# Tuning a minibinder against an ABC transporter ATP-binding protein

The starting design is a 69-residue minibinder that lays two helices and a loop against an ABC transporter ATP-binding protein from Bacteroidota. All structures and binding effects here are predicted by computation, not measured.

Target sequence: MLKTENLGYAYAGSPPLRFPNIECAKGEHWLVLGESGSGKTTLLHLLGGLLSPKEGRIVLGDTEMNQLSRSALDQFRGQHIGIIFQTAHFVQSLSVGDNLALAQSLAGMKVNRERIRELLSRLGLEHKLRSKPSQLSVGEKQRASIARAIINQPAVILADEPTSALDDSNCKQVIELLEEQAQAVNATLLVVTHDARLKDHISHQISID

Starting binder: DEKEKLIDILADDFLELIKKVKNGEDPEENKESIMNLLLQFRGFRPGEVTYEDIEGMTKKELYELIANR

Here is the predicted structure of the unmutated complex.
């Protein structure tokens, strides 16, 4: 269960942002629609524990995230929240496998190389396990970004504009892959985007315009 | 251990990206890469640690920032 109540944020020198209340059951897939400048990315960062709300509360499972200390929130995020950013950045001097190992390590988890290999195999990337990120195609980087977001078996997956730059065929493939992988770890999936094509794929929808 | 080795390599990667910024090699892209990696792994919020703060750090300081120590 991911739930928000009276969530708000304000950047210095900018008008306040207020968001509708959100209530996503475990394993549900949700689409958050909004135009550029509507606060979509701000909402994603709030839900991801990357920004502290100015008001309101965010609850994931039994945990009220906005009451955690900074150190506890960082650990909680690494363990329970997977985030797929609009632009994926990898540690270039580490292999794909080591990028995932780093995600495990920084979440306070023991590195599990078998888990990494199994996940990459499911995503068609086992043969890239020892490759550097620069050796990946665009599609392979996207699958690696998904792998990094889910390696710690999060309760929630947040995706920021995952299809905005893609043609219709690739858009369909990416959204189906995201839903499949969220289902495989029984995670709530929340996609923030302006891409109307996703309306046909995700039935639970929120508009924040 | 393996965690310490991975963090050490990440700190070196940050130093390489900083060198590229100082040399004018895609400076905005390389700044974004550093800050996005910090956001992804440590959850540094925009405005709490700036690129200018990072640019002035030694490898030891970068290591401690990444390791949260």
């Amino acid at each position: 269960m991911l739930k928000t109540e009276n969530l708000g944020y304000a950047y210095a020198g900018s008008p306040p942002l207020r968001f509708p209340n959100i209530e996503c059951a475990k394993g549900e897939h949700w689409l958050v629609l909004g135009e550029s400048g509507s606060g979509k990315t701000t909402l994603l960062h709030l839900l991801g524990g990357l920004l502290s709300p100015k008001e309101g509360r965010i609850v994931l499972g039994d945990t009220e995230m906005n009451q955690l200390s900074r150190s506890a929130l960082d650990q909680f995020r690494g363990q329970h929240i997977g985030i797929i950013f609009q632009t994926a950045h990898f540690v270039q001097s580490l292999s794909v496998g080591d990028n995932l190992a780093l995600a495990q390590s920084l979440a306070g988890m023991k590195v599990n190389r078998e888990r990494i290999r199994e996940l990459l195999s499911r995503l068609g990337l086992e043969h890239k396990l020892r490759s550097k990120p620069s050796q990946l195609s665009v599609g392979e980087k996207q699958r690696a970004s998904i792998a990094r977001a889910i390696i710690n078996q999060p309760a929630v997956i947040l995706a920021d504009e995952p299809t905005s730059a893609l043609d219709d065929s690739n858009c369909k493939q990416v959204i189906e892959l995201l839903e499949e992988q969220a289902q495989a770890v029984n995670a709530t999936l929340l996609v923030v985007t302006h891409d109307a094509r996703l309306k046909d794929h995700i039935s639970h929808q929120i508009s924040i315009d | 251990d393996e965690k310490e080795k991975l963090i050490d390599i990440l700190a070196d990667d940050f130093l390489e990206l900083i060198k590229k910024v100082k040399n004018g090699e895609d400076p905005e892209e390389n700044k974004e890469s550093i800050m996005n990696l910090l956001l992804q792994f440590r959850g540094f919020r925009p405005g709490e640690v700036t690129y200018e703060d990072i640019e002035g750090m030694t490898k030891k300081e970068l290591y401690e920032l990444i390791a949260n120590r």

On the binder's first helix, L6, I7, I9 and L10 cover a largely hydrophobic patch that includes target V91, L94, L102 and L106. On its second helix, L37, L39 and F41 add nonpolar contacts, while Q40 hydrogen-bonds to target R148 and R42 pairs with target D74. The loop lies near target L51 and R70.

Each variant is built from the best design so far, called the template. Substitutions are always in the binder, and target residues are labelled as such.

## 1. E2->W, L39->Q and R45->H

E2 touches target V111 and forms a salt bridge with target R113. L39 rests against target L50 and F85, and R45 against target L51. For this variant, the predicted strength of binding shrinks sharply.

W2 only grazes the target, Q39 loses target F85, and H45 shifts to target S52. Losing the salt bridge and hydrophobic packing could both matter, but their effects cannot be separated.

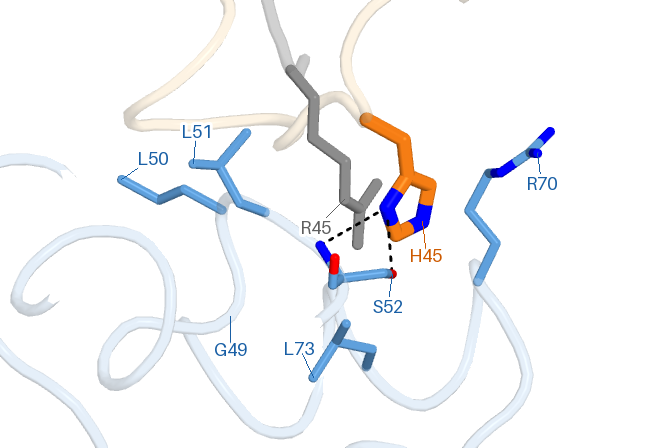
R45->H near target L51, S52 and R70, with the old side chain gray, the new one orange and target residues blue. Dashes in these pictures mark polar contacts in a single prediction; only those that persist from model to model count as bonds in the text.

## 2. E2->K, D13->N and R45->M

Alongside E2 and R45, this variant changes D13, which hydrogen-bonds to target S93 and the backbone of target Q92. Compared with the template, it is predicted to be the weaker binder.

K2 finds no lasting partner, N13 loses the bond to target S93, and M45 touches target L51 and S52. The missing polar interactions are plausible causes.

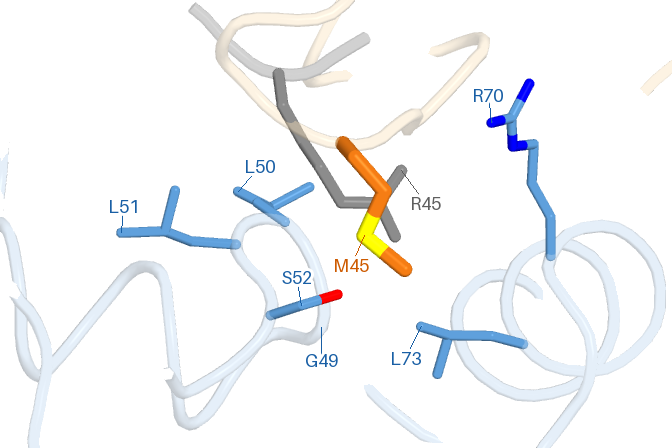
R45->M near target L51, S52 and R70.

## 3. E2->K

Consider E2->K alone, which reverses the charge facing target R113. It worsens predicted binding.

Lysine keeps neither the salt bridge nor the contact with target V111. The positive arginine probably favors an acidic partner, even with the negative target D98 nearby.

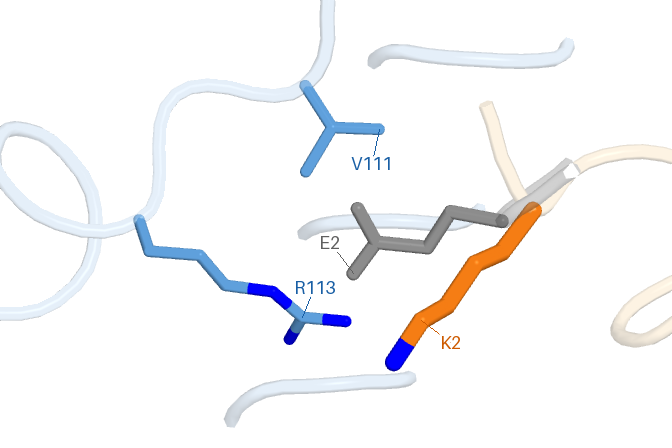
E2->K beside target V111 and R113.

## 4. E2->P

Proline now replaces the glutamate that meets target V111 and R113. The computed affinity trails that of the template.

P2 has no steady hold on the target either. Since a neutral residue also costs binding, losing glutamate's contacts is a likelier explanation than repulsion alone.

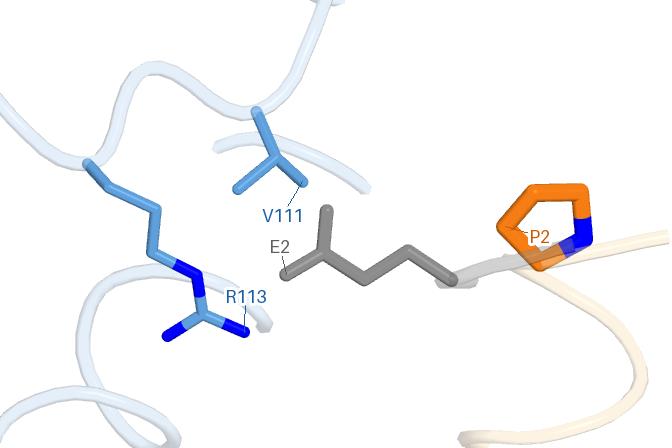
E2->P beside target V111 and R113.

## 5. E29->Q

E29, on the second helix, has no persistent contact with the target. E29->Q makes predicted binding essentially no different.

Q29 is equally unengaged, suggesting that this charge matters little to the interface.

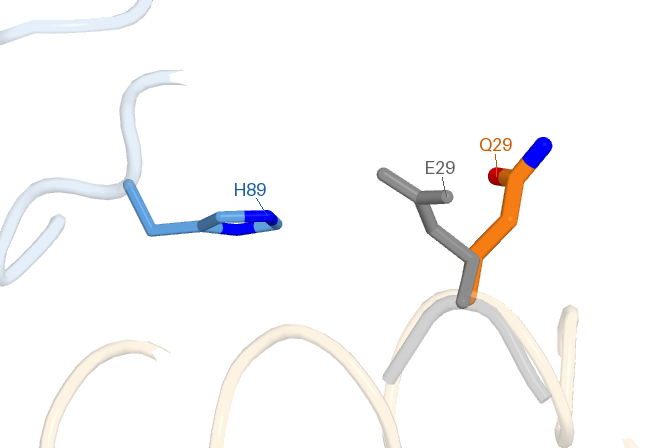
E29->Q with target H89.

## 6. N36->F

N36 leans on target H89 from the second helix. For the N36->F variant, the modelled strength of binding persists at about the same level.

The ring reaches target F85 as well as H89, but extra contact brings no evident gain. The starting design remains the template.

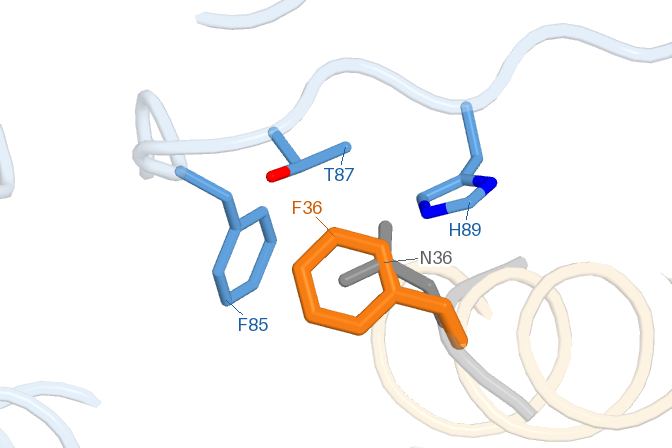
N36->F near target F85, T87 and H89.

## 7. D13->E, N36->G and L39->Y

D13 engages the target's V91–S93 loop, N36 touches target H89, and L39 meets target L50 and F85. Against the template, this variant is predicted to be the far stronger binder.

The longer E13 adds a hydrogen bond to the backbone of target S93, and Y39 hydrogen-bonds to target H45. G36 hardly reaches target H89, while the unchanged Q40 settles against target A88 and H89 and bonds to the backbone of target T87. Glycine may allow a closer fit, though no substitution can be credited alone. All three enter the template.

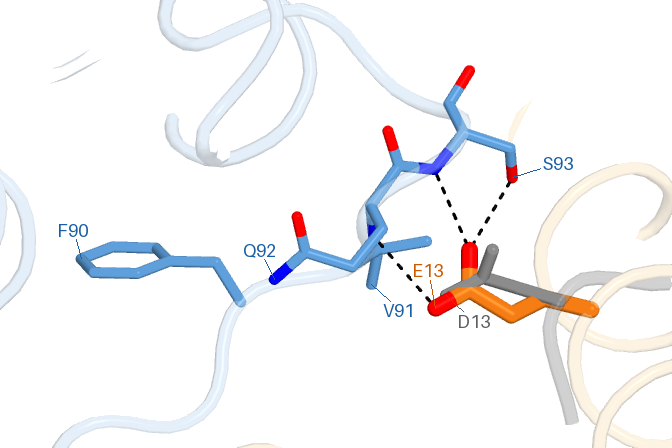
D13->E beside target F90, V91, Q92 and S93.

## 8. E48->D

Consider E48->D, which shortens a loop residue that lies against target R70 and pairs with its charge. It leaves predicted binding about the same.

D48 loses the packing but keeps the salt bridge, so either acid seems adequate. The template retains E48.

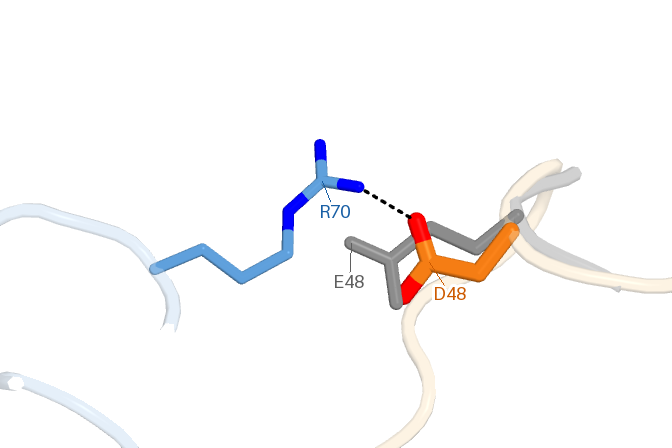
E48->D with target R70.

## 9. I9->K, Y39->M and F41->Y

I9 touches target S93 and L94, Y39 bonds to target H45, and F41 nestles among target V91, L102, A103, L106 and R148. The expected affinity of this variant roughly equals the template's.

Y41 gains hydrogen bonds to target N99 and R148. M39 keeps target L50 and F85 but loses H45, and K9 retains target L94. Gains may offset losses, or each change may matter little. None is carried forward.

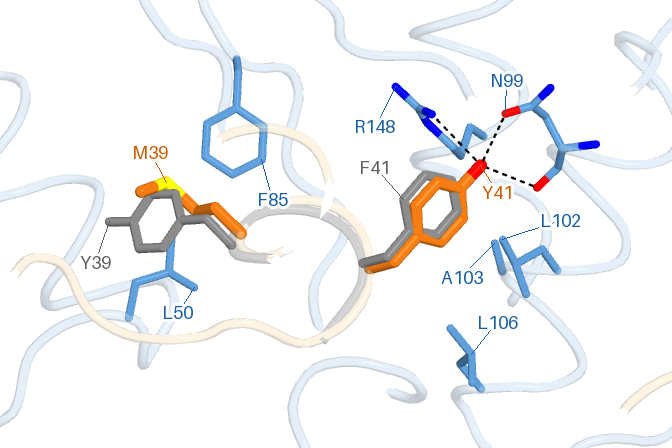
F41->Y and Y39->M among target L50, F85, N99, L102 and R148.

## 10. G36->Q

G36, lacking a side chain, only brushes target H89. G36->Q makes predicted binding weaker.

Q36 touches target F85 and H89 and bonds to the backbone of target T87 and H89, while Y39 loses target H45 and I9 loses target S93. A side chain here may crowd the stretch that Q40 also binds, shifting the fit. New hydrogen bonds do not guarantee a gain.

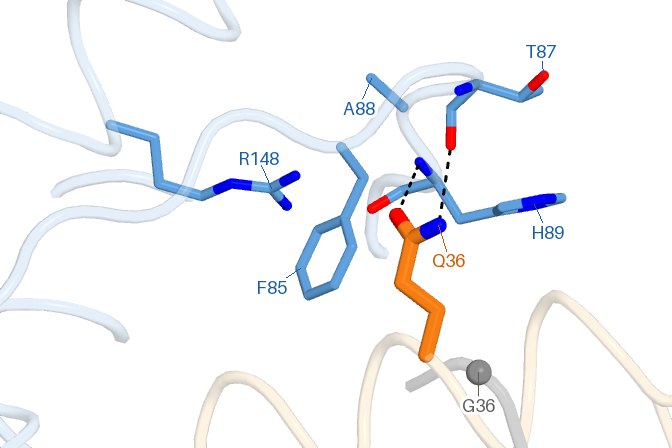
G36->Q near target F85, T87, A88 and H89.

## 11. I7->F, Y39->I and Q40->L

In this template, I7 skims target L102 and L106, and Y39 bonds to target H45. Q40 bonds to target R148 and the backbone of target T87 and H89. For this variant, the computed strength of binding falls steeply.

F7 packs against both target leucines, I39 loses target H45, and L40 remains in contact without glutamine's hydrogen bonds. Covering polar groups with leucine is a likely cost, although Q40->L is not tested alone.

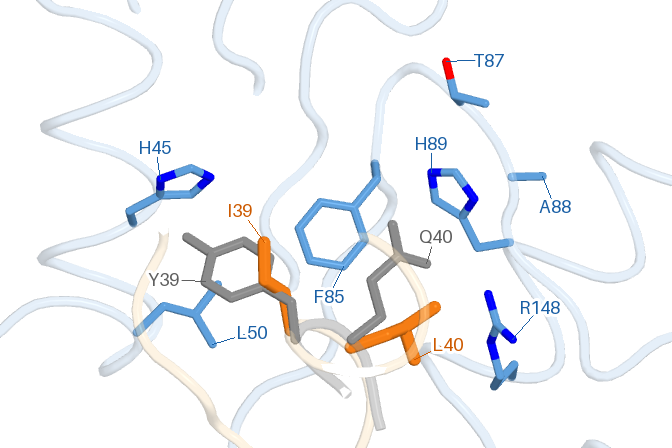
Q40->L and Y39->I among target H45, F85, T87, H89 and R148.

## 12. K5->R

K5, on the first helix, has no stable partner on the target. Built from the template, the K5->R variant is predicted to be the stronger binder.

R5 forms a salt bridge with target D98 despite approaching the positive target R113. Arginine's longer reach and broad charged group probably enable the pairing. Farther away, R45 gains contact with target H45 and bonds to the backbone of target L50, which may also help. R5 joins the template.

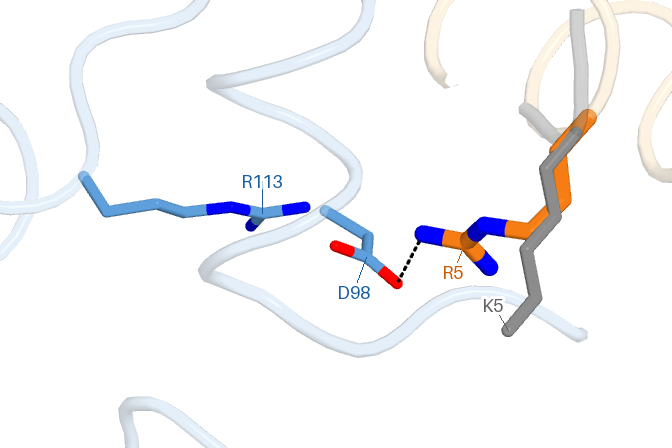
K5->R beside target D98 and R113.

## 13. L10->F

Consider L10->F, which enlarges a side chain resting on target V91. Modelled binding stays about level.

F10 also reaches target L102, so the site appears to accept a larger hydrophobic group without rewarding it. L10 stays.

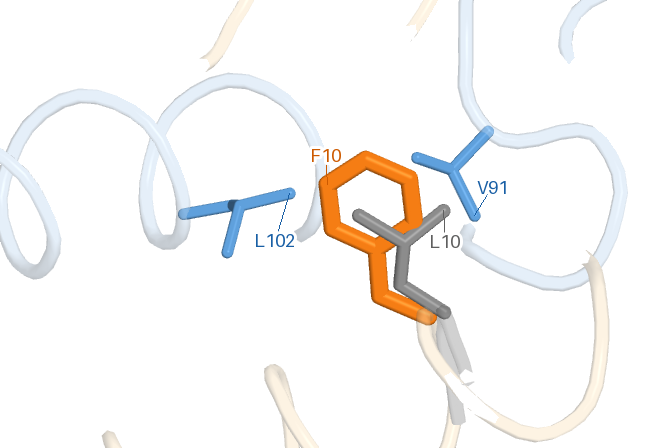
L10->F beside target V91 and L102.

## 14. I7->T

I7 now sits against target L106. The predicted affinity conferred by I7->T falls below the template's.

The smaller, more polar threonine scarcely reaches that leucine, and R42 loses its salt bridge with target D74. Poorer hydrophobic coverage is a reasonable explanation, perhaps compounded by that distant change.

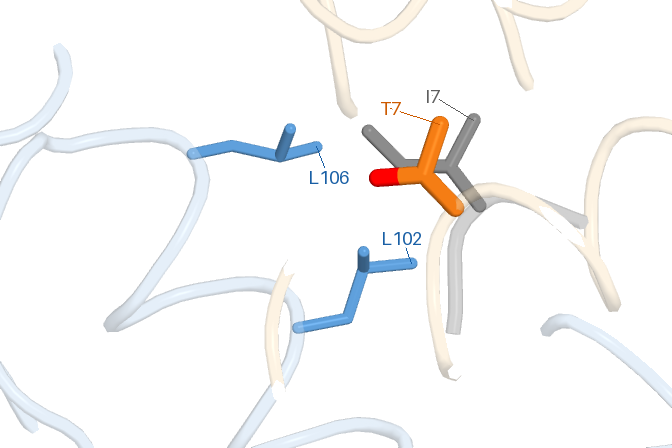
I7->T beside target L102 and L106.

## 15. Y39->L

Y39 touches target F85 and hydrogen-bonds to target H45. Restoring the original leucine makes computed binding hardly different.

L39 gives up target H45 but contacts target L50 and F85, while E48 and R69 gain salt bridges with target R70 and D74, respectively. Tyrosine's hydrogen bond thus seems dispensable here, though the template keeps Y39.

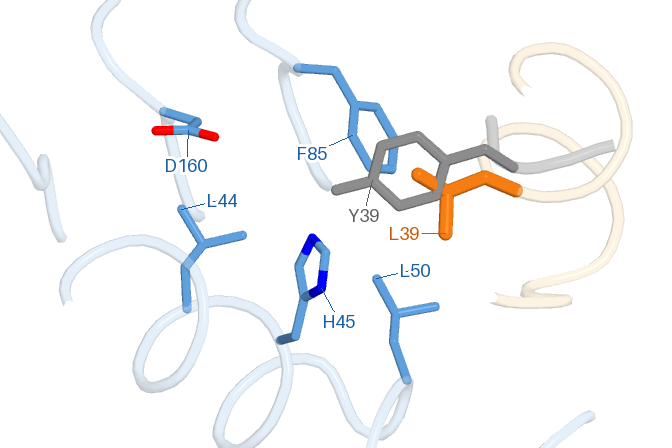
Y39->L among target H45, L50 and F85.

## 16. P46->I

P46, in the binder's loop, makes only glancing contact with target H45. For the P46->I variant, the predicted strength of binding shrinks.

I46 packs against target H45 and L51 and forms a backbone hydrogen bond with target L50. However, Y39 loses both target H45 and F85. Replacing the rigid proline may let the loop rearrange at the expense of the neighboring helix's contacts.

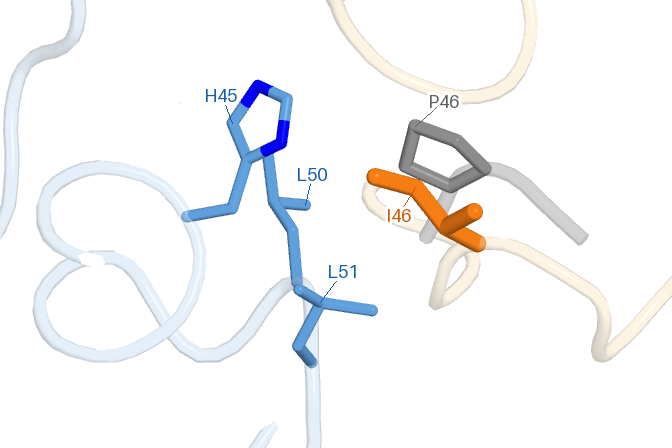
P46->I near target H45, L50 and L51, with the old binder superimposed on the new pose.

## What this target wants from a binder

The best design is variant 12, which carries K5->R, D13->E, N36->G and L39->Y. Its interface is confidently modelled, and it is predicted to bind far more strongly than the starting design.

Final binder: DEKERLIDILADEFLELIKKVKNGEDPEENKESIMGLLYQFRGFRPGEVTYEDIEGMTKKELYELIANR

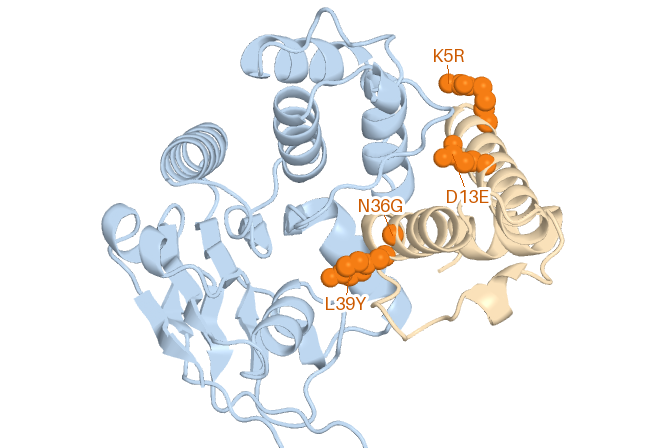
The final complex, with the target pale blue, the binder pale orange and side chains that differ from the start as orange spheres.

On the first helix, the predictions favor hydrophobic side chains at positions 6, 7 and 10, flanked by polar anchors. Glutamate at 2 pairs with target R113, arginine at 5 pairs with target D98, and glutamate at 13 hydrogen-bonds to target Q92 and S93.

On the second helix, they favor glycine at 36 and hydrogen-bonding glutamine at 40, with L37 and F41 supplying nonpolar contact. Position 39 appears to need a side chain that covers target F85, with tyrosine and leucine serving about equally. Evidence for positions 13, 40 and 41 comes from combined substitutions, and for 6 and 37 from modelled contacts alone.

The predictions argue against removing the acid at 2, placing a small polar residue at 7, putting glutamine at 36, exchanging proline at 46 for isoleucine and, probably, making 40 nonpolar. They favor added contacts only where the existing fit largely survives.